User: My starting design is an 85-residue minibinder against the ribosomal processing cysteine protease Prp from Oscillospiraceae. How does it sit?

Starting design: SEDEEESEEEILEAIRKVHKAFAKVLKENPGDKEALLEALREQKEEIKDLPKEVQKLVLSAMIHQVDAAFGIEFTEEEIEEILSI

Target: MIHAEFEKIHNRFCAVRIHGHAEFADAGQDIVCSAVSSAVQYATLLITEIFHEKDEESAEGNFISVRLCTPEKGHSAGVLKGLCQHLQLISEDYPNTIEIIITEV

The predicted pose of the binder on its target:
């Protein structure tokens, strides 16, 4: 099961943390893990290379973290919103693979 | 296995190339829906040799994340065209 925890502040996305358990990496799960990793890479590419906005990123083992430095302005909150929506679509196509949690503040 | 690990890395590298190519068009043509659709069609051709489920997930990420982030307002017909593998 992949766990994706998004944070919002003042109704704007400001962070995401993603971690997965290797016990679900058998057939079908390998596709979902790759898709999630790709989607995060695309989000960070949009934030840093397209919009030239700042974030704090970590990717070690089964853990990925992205935190926006200025979530109150710019485009990056919308980028994390797009990531969240995309992970929700993956979860609908691949049931019981991704748990998505959104926490205010 | 080393063979599995190399295959995954090759797939991920192909995906990175596609994401970078599309992101460049987005940077150069912000809000130009027709330019973005044409770029999506080009990137769809570039990844046609990848597994079909991978193609669908990559194209879905590019179109849905950009639509949500930038408010491009792709129509259902446009989305269905891109995601038709």
């Amino acid at each position: 099961m992949i766990h994706a925890e998004f944070e919002k502040i003042h109704n704007r996305f400001c962070a995401v943390r993603i971690h997965g358990h290797a016990e679900f990496a058998d057939a079908g799960q390998d596709i979902v893990c790759s898709a999630v990793s790709s989607a995060v890479q695309y989000a960070t590419l949009l934030i840093t290379e397209i919009f030239h906005e700042k974030d704090e990123e970590s990717a070690e083992g089964n853990f990925i973290s992205v935190r926006l430095c200025t979530p109150e302005k710019g485009h990056s909150a919308g980028v994390l919103k797009g990531l969240c929506q995309h992970l929700q679509l993956i979860s609908e196509d691949y049931p019981n693979t991704i748990e998505i949690i959104i926490t205010e503040v | 296995s080393e063979d599995e690990e190399e295959s995954e890395e090759e797939i991920l590298e192909a995906i990175r190339k596609v994401h970078k190519a599309f992101a460049k068009v987005l940077k150069e043509n912000p809000g130009d829906k027709e330019a973005l659709l044409e770029a999506l069609r080009e990137q769809k051709e570039e990844i046609k040799d990848l597994p079909k489920e991978v193609q669908k997930l990559v194209l879905s990420a590019m179109i849905h994340q950009v639509d949500a982030a930038f408010g491009i307002e792709f129509t259902e017909e446009e989305i269905e065209e891109i995601l038709s593998i």

Expert: It binds through two helices in the predicted complex. Helix 1 lies against target Y42, L45 and I50, while helix 3 reaches target A35, Y42 and the helix running through V79 and H86. All structures and binding effects here are computed, not measured.

User: The first mutant changes binder H to Q at position 64, Q to S at 65, A to I at 69 and F to Y at 74. H64 touches target L89, and A69 target V79. Q65 hydrogen-bonds to the target's A39 backbone amid Y42, G82, L83 and H86, while loop residue F74 has no steady partner. Does this cost any binding?

Expert: No, predicted binding gains greatly, making this the running best. Q64 meets target G82, Q85, H86 and L89, S65 hydrogen-bonds to target Y42, and I69 nestles among target F51, H75, G78 and V79. Y74 stays free. Fuller packing may outweigh a few lost contacts, though no edit can be credited alone.

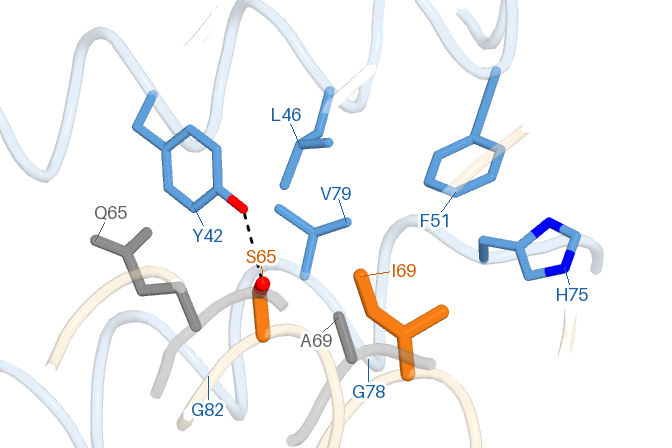
Q to S at position 65 and A to I at 69 near target Y42, F51 and V79, with old side chains gray, new ones orange and target residues blue. Dashes in these pictures mark polar contacts in a single prediction; only those that persist from model to model count as bonds in the text.

User: Binder D67 grazes target Q85. If the running best acquires D to Y at position 67, which way does binding move?

Expert: Sharply downward, by prediction. Y67 rests on target Q85, but binder M62 leaves target Y42, so the ring may shift helix 3.

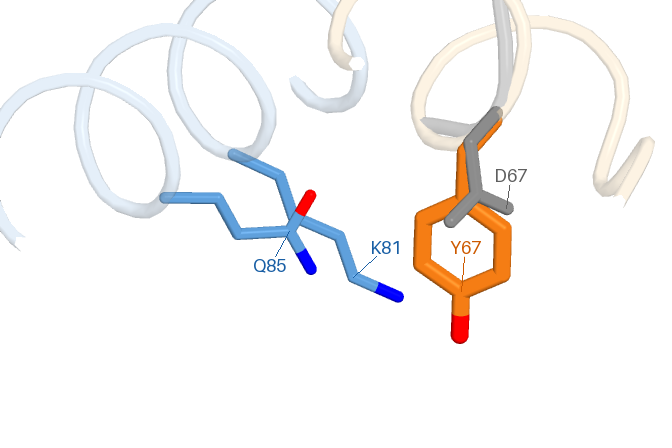
D to Y at position 67, beside target K81 and Q85.

User: Binder K27 lies against target I50 and hydrogen-bonds to its backbone. Is K to L at position 27 worth synthesizing for tighter binding?

Expert: No, it is predicted to bind far worse. Leucine still touches target I50 but cannot donate that hydrogen bond, a likely cause. Binder M62 also loses target Y42.

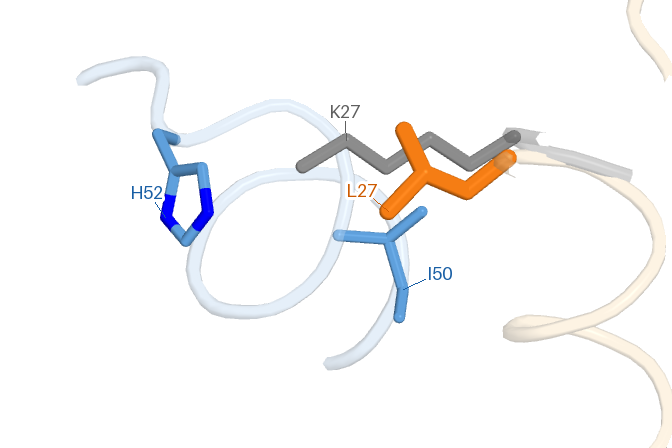
K to L at position 27, beside target I50 and H52.

User: Binder R16 now only brushes target Q41. Is R to A at position 16 an improvement on the running best?

Expert: No, a predicted step backward. A16 has no steady contact. Arginine's reach or charge may contribute more than its faint touch suggests.

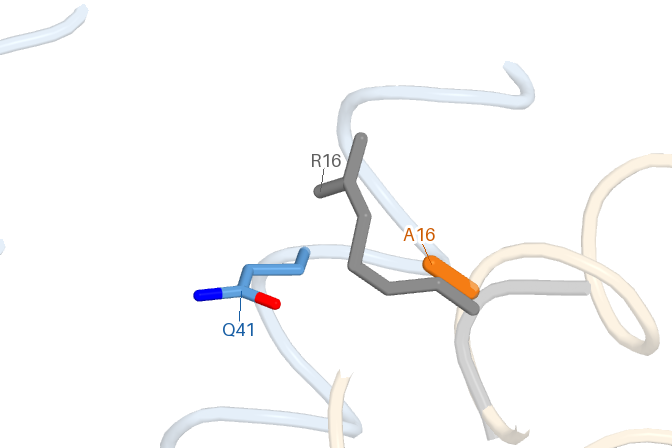
R to A at position 16, with target Q41.

User: Binder H19 rests on target S38 and Y42. Does H to F at position 19 make a better or a worse binder?

Expert: A much worse one, as modelled. F19 keeps both partners and binder V54 gains target I31, but M62 loses target Y42. Histidine's smaller, polar ring may better suit these hydroxyl-bearing neighbours.

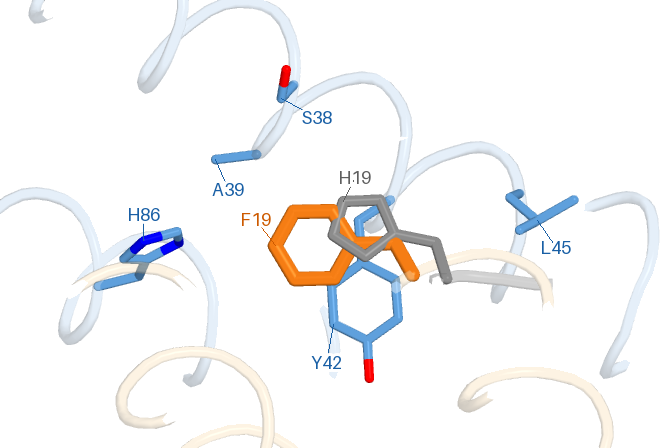
H to F at position 19, near target S38 and Y42.

User: Binder E53 skims target I31 and Y94. Does E to Q at position 53 cost anything?

Expert: Yes, predicted binding falls, although Q53 settles against target I31. The negative charge may matter, but the contacts do not show why.

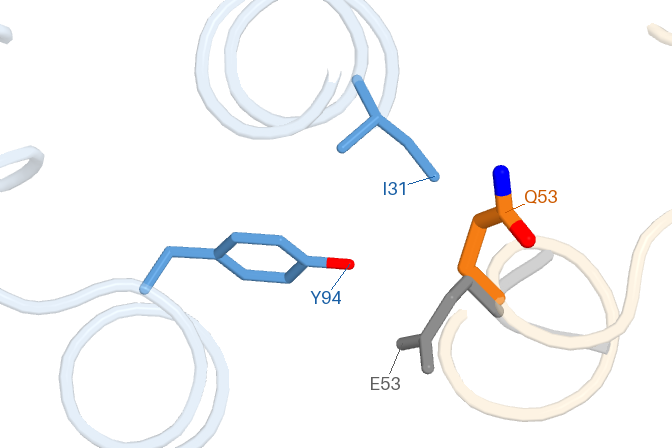
E to Q at position 53, with target I31 and Y94.

User: Suppose the binder acquires K to Y at position 27, E to K at 53, L to E at 57 and M to D at 62. On the target, K27 holds I50, E53 skims I31 and Y94, L57 covers I31, A35 and I90, and M62 meets Y42. Where does binding go?

Expert: Steeply downward in the prediction, with no reliable placement of the binder. Putting carboxylates at two hydrophobic contacts is a plausible cause, though the edits are not separated.

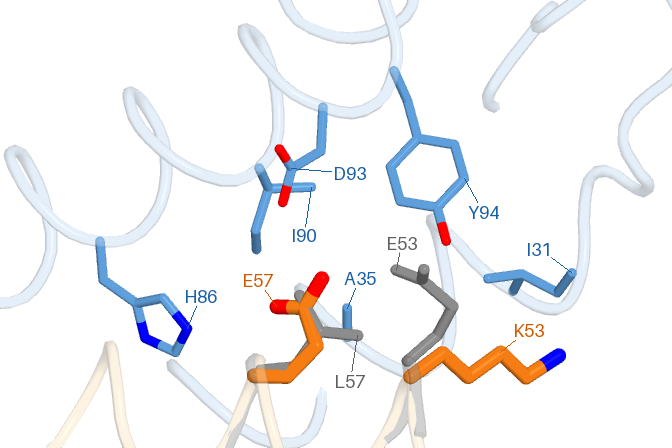
L to E at position 57 and E to K at 53, near target I31, A35, I90 and Y94.

User: Is a mutant with K to S at position 20, K to V at 56, L to F at 57 and A to Y at 68 worth making? Binder K20 touches target L45, K56 forms a salt bridge with target D93, L57 covers the same patch, and A68 meets target K81.

Expert: No, expected binding is far weaker. S20 hardly reaches target L45, V56 loses the bridge, F57 keeps the patch, and Y68 meets target G82. Binder Q64 loses target L89, and I69 trades target H75 for L46, suggesting that added bulk displaces helix 3.

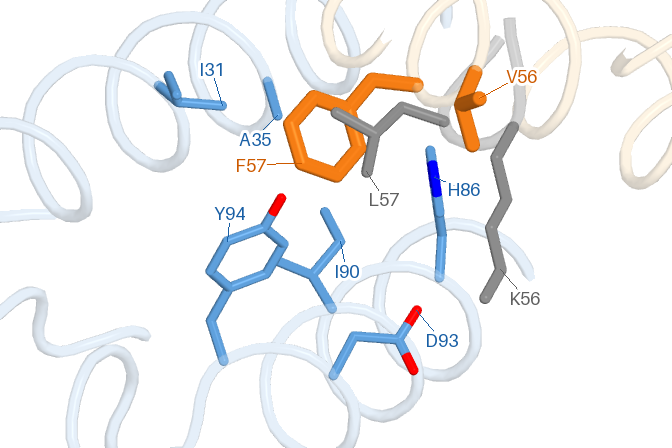
L to F at position 57 and K to V at 56, near target I31, A35, I90 and D93.

User: Take K to L at position 20, K to Y at 56, A to N at 68 and I to F at 69. The old residues touch target L45, D93, K81 and the pocket around F51, respectively. Is this an improvement?

Expert: No, a large predicted setback, with no trustworthy arrangement to inspect. Phenylalanine might overfill the pocket, but any of the edits could contribute.

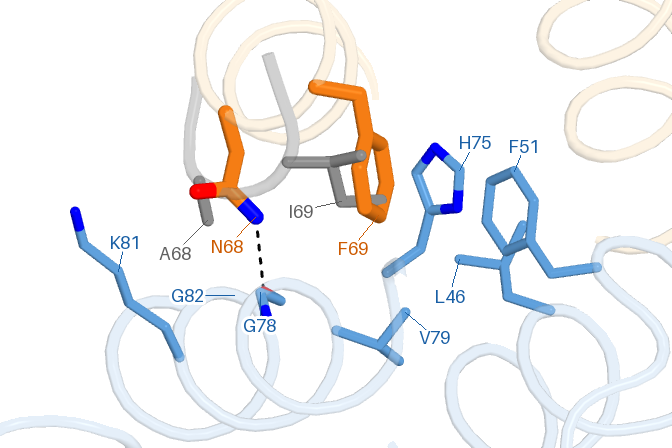
I to F at position 69 and A to N at 68, near target F51, V79 and K81.

User: Back at binder E53, lightly touching target I31 and Y94, is E to D at position 53 better or worse?

Expert: Worse, by prediction. D53 leans on target I31. Since glutamine also loses, glutamate's length and charge may both count.

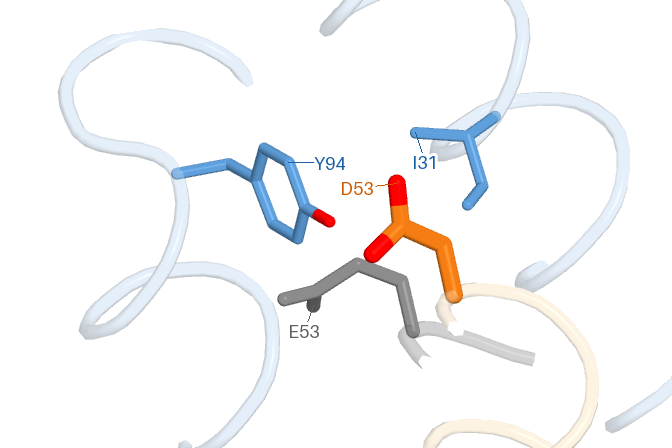
E to D at position 53, with target I31 and Y94.

User: Consider E to R at position 4, L to F at 26, E to D at 53 and D to E at 67. Binder E4 has no steady partner, L26 touches target F51, E53 skims target I31 and Y94, and D67 grazes target Q85. Is there a cost?

Expert: Yes, computed binding drops. F26 keeps target F51, D53 brushes target I31, R4 and E67 lack lasting contacts, and M62 loses target Y42. The edit at 53 hurts alone and may explain the decline.

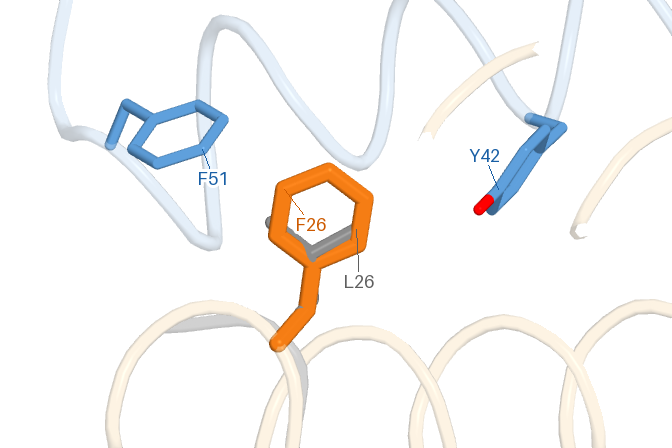
L to F at position 26, near target Y42 and F51.

User: Binder A68 sits against target K81. With A to K at position 68, which way does binding move?

Expert: Far downward, as predicted. K68 touches more of the target, namely K81, G82 and Q85, but probably brings crowding and charge repulsion.

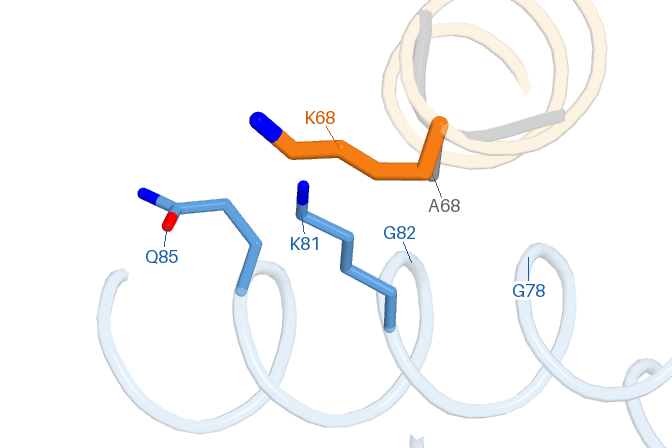
A to K at position 68, near target G78, K81, G82 and Q85.

User: At that same contact with target K81, is A to L at position 68 worth synthesizing?

Expert: No, predicted binding is much worse, and the binder finds no dependable position. An uncharged replacement also fails, so size is the likelier shared problem.

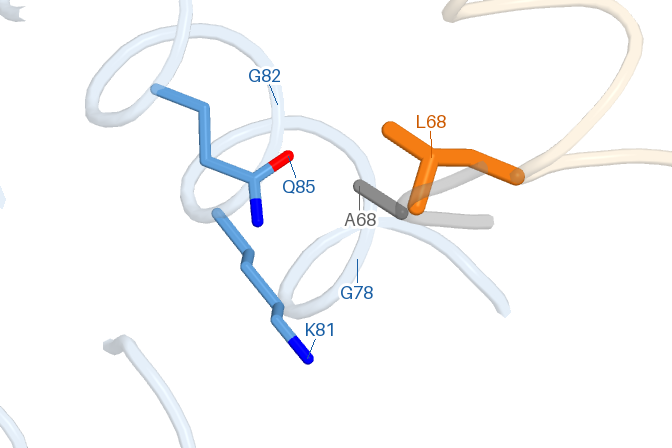
A to L at position 68, near target G78, K81, G82 and Q85.

User: Binder A23 touches target I50. Does A to L at position 23 improve on the running best?

Expert: No, it is a large predicted step backward, leaving the docking uncertain. Helix 1 probably lies too close to the target here to admit leucine.

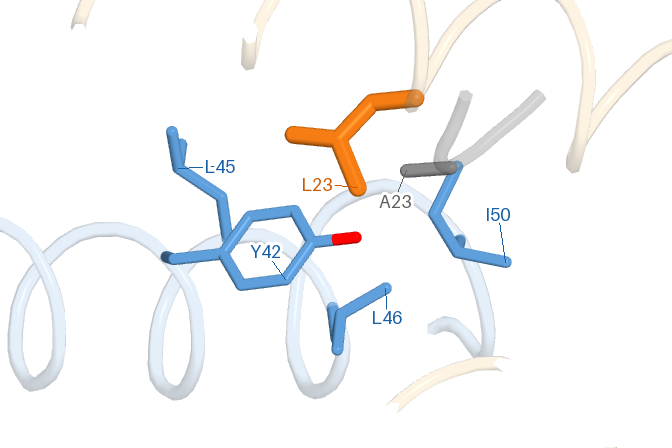
A to L at position 23, near target L45, L46 and I50.

User: What about H to M at position 19, Q to N at 64, A to T at 68 and I to A at 69? On the target, H19 meets S38 and Y42, Q64 the surface around H86, A68 meets K81, and I69 the F51 pocket. Better or worse?

Expert: Far worse in the prediction, with no convincing bound arrangement. Shortening residues 64 and 69 may remove packing while threonine crowds position 68, but their shares are unknown.

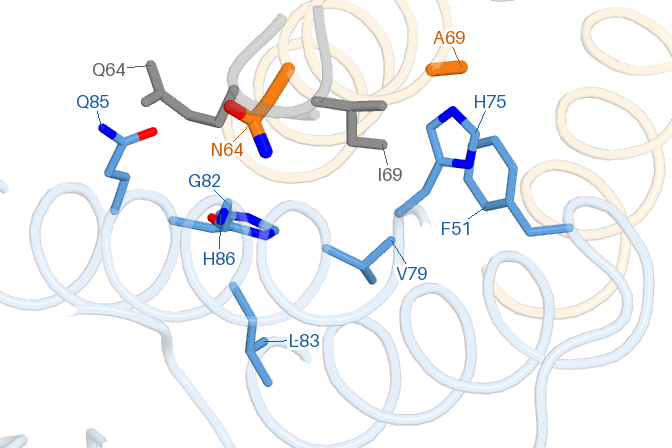
Q to N at position 64 and I to A at 69, near target F51, V79, Q85 and H86.

User: Binder K56 has its salt bridge to target D93. Does K to R at position 56 cost anything?

Expert: No, predicted binding gains, and this becomes the running best. R56 keeps the positive charge yet only grazes target D93, so the contacts do not explain the gain.

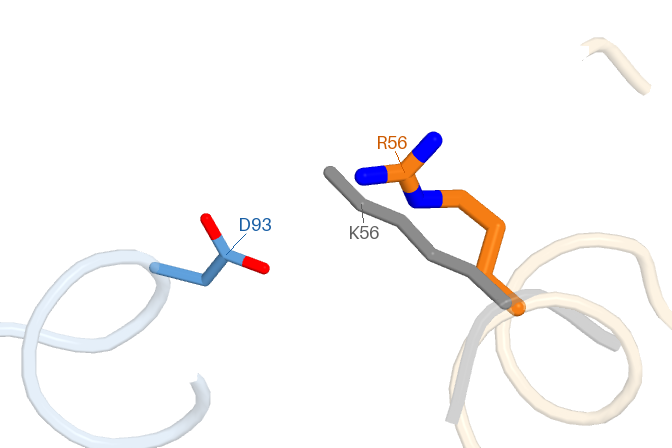
K to R at position 56, with target D93.

User: Binder V54 has no steady target contact. If the running best acquires V to Y at position 54, where does binding move?

Expert: Probably nowhere, as the prediction stays about flat, so valine remains. Binder Y54 and E53 meet target I31, and binder L12 reaches target S34, apparently without net benefit.

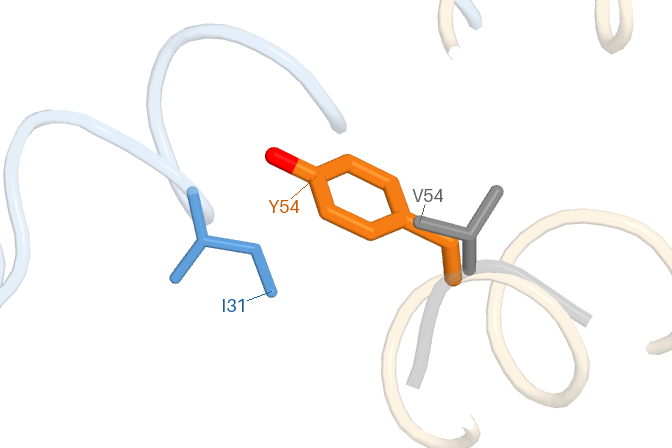
V to Y at position 54, with target I31.

User: Binder E9 also lacks a steady target partner. Is E to A at position 9 worth making?

Expert: No, it is expected to bind far worse. A9 has no lasting contact either, so the interface offers no explanation. An effect on the binder's own fold or charge is possible.

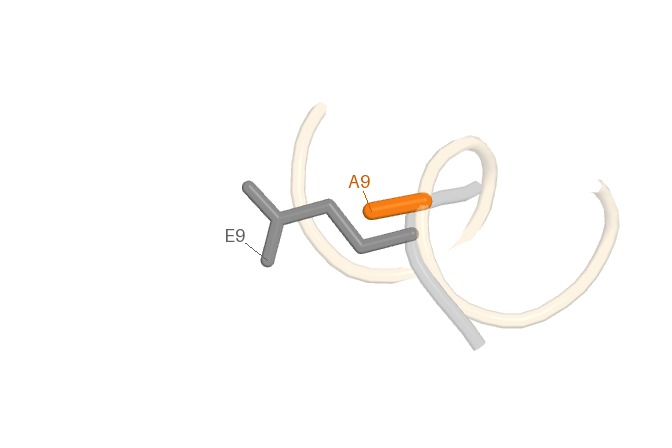
E to A at position 9, with no target residue close enough to draw.

User: Binder F70 brushes target H75. Is F to Y at position 70 an improvement?

Expert: Yes, a predicted improvement, and it is carried forward. Y70 lightly touches target F51 and H75, while binder L26 moves from target F51 to L46. The added hydroxyl may help by adjusting nearby packing.

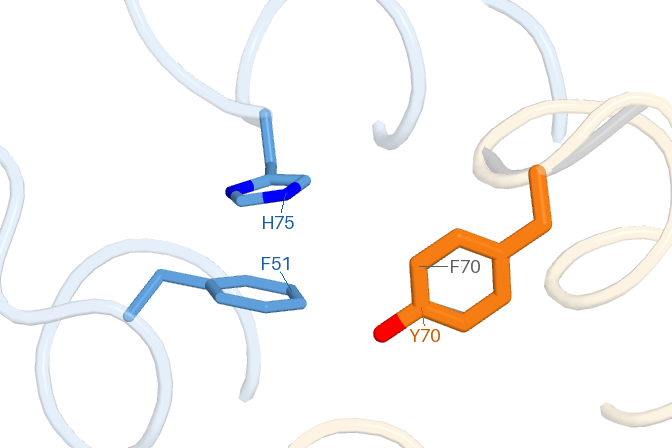
F to Y at position 70, beside target F51 and H75.

User: Which design is best overall?

Expert: The one carrying binder R56, Q64, S65, I69, Y70 and Y74. It has a confidently modelled interface and is predicted to bind far better than the start.

Final design: SEDEEESEEEILEAIRKVHKAFAKVLKENPGDKEALLEALREQKEEIKDLPKEVQRLVLSAMIQSVDAIYGIEYTEEEIEEILSI

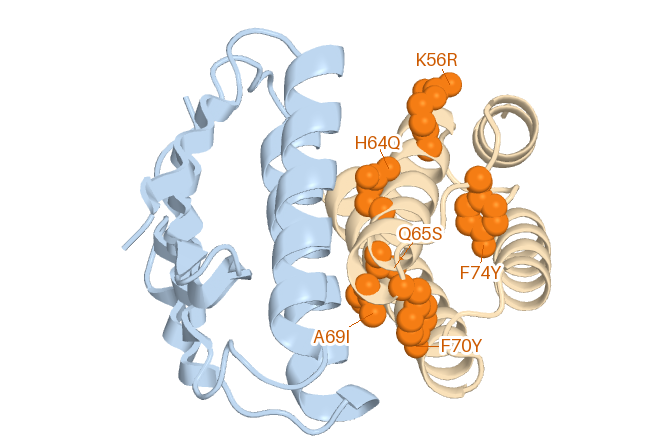
The whole final complex, with the target pale blue, the binder pale orange and side chains that differ from the start as orange spheres.

User: What does this target want from a binder?

Expert: The predictions favor two closely fitted helices mixing hydrophobic packing with a few hydrogen bonds. On binder helix 1, that means polar H19 against target S38 and Y42, small A23 against target L46 and I50, aliphatic L26 on target L46, and K27 donating a hydrogen bond to the target's I50 backbone.

On helix 3, they favor hydrophobic L57 over target I31, A35 and I90, M62 on target Y42, and I69 in the target's F51 pocket. Polar Q64 and S65 hydrogen-bond to target Q85 and Y42, while small A61 and A68 lie against target H86 and K81. Support for positions 26, 57, 62, 64, 65 and 69 comes only from contacts and combined edits, and 61 is untested. At the margins, single edits favor binder R56 and Y70 and keeping E9, R16, E53 and D67.

The predictions disfavor bulk at binder positions 23 and 68, nonpolar replacements at 19 and 27, and probably charges at 57 and 62. Extra contacts alone are no sign of tighter predicted binding.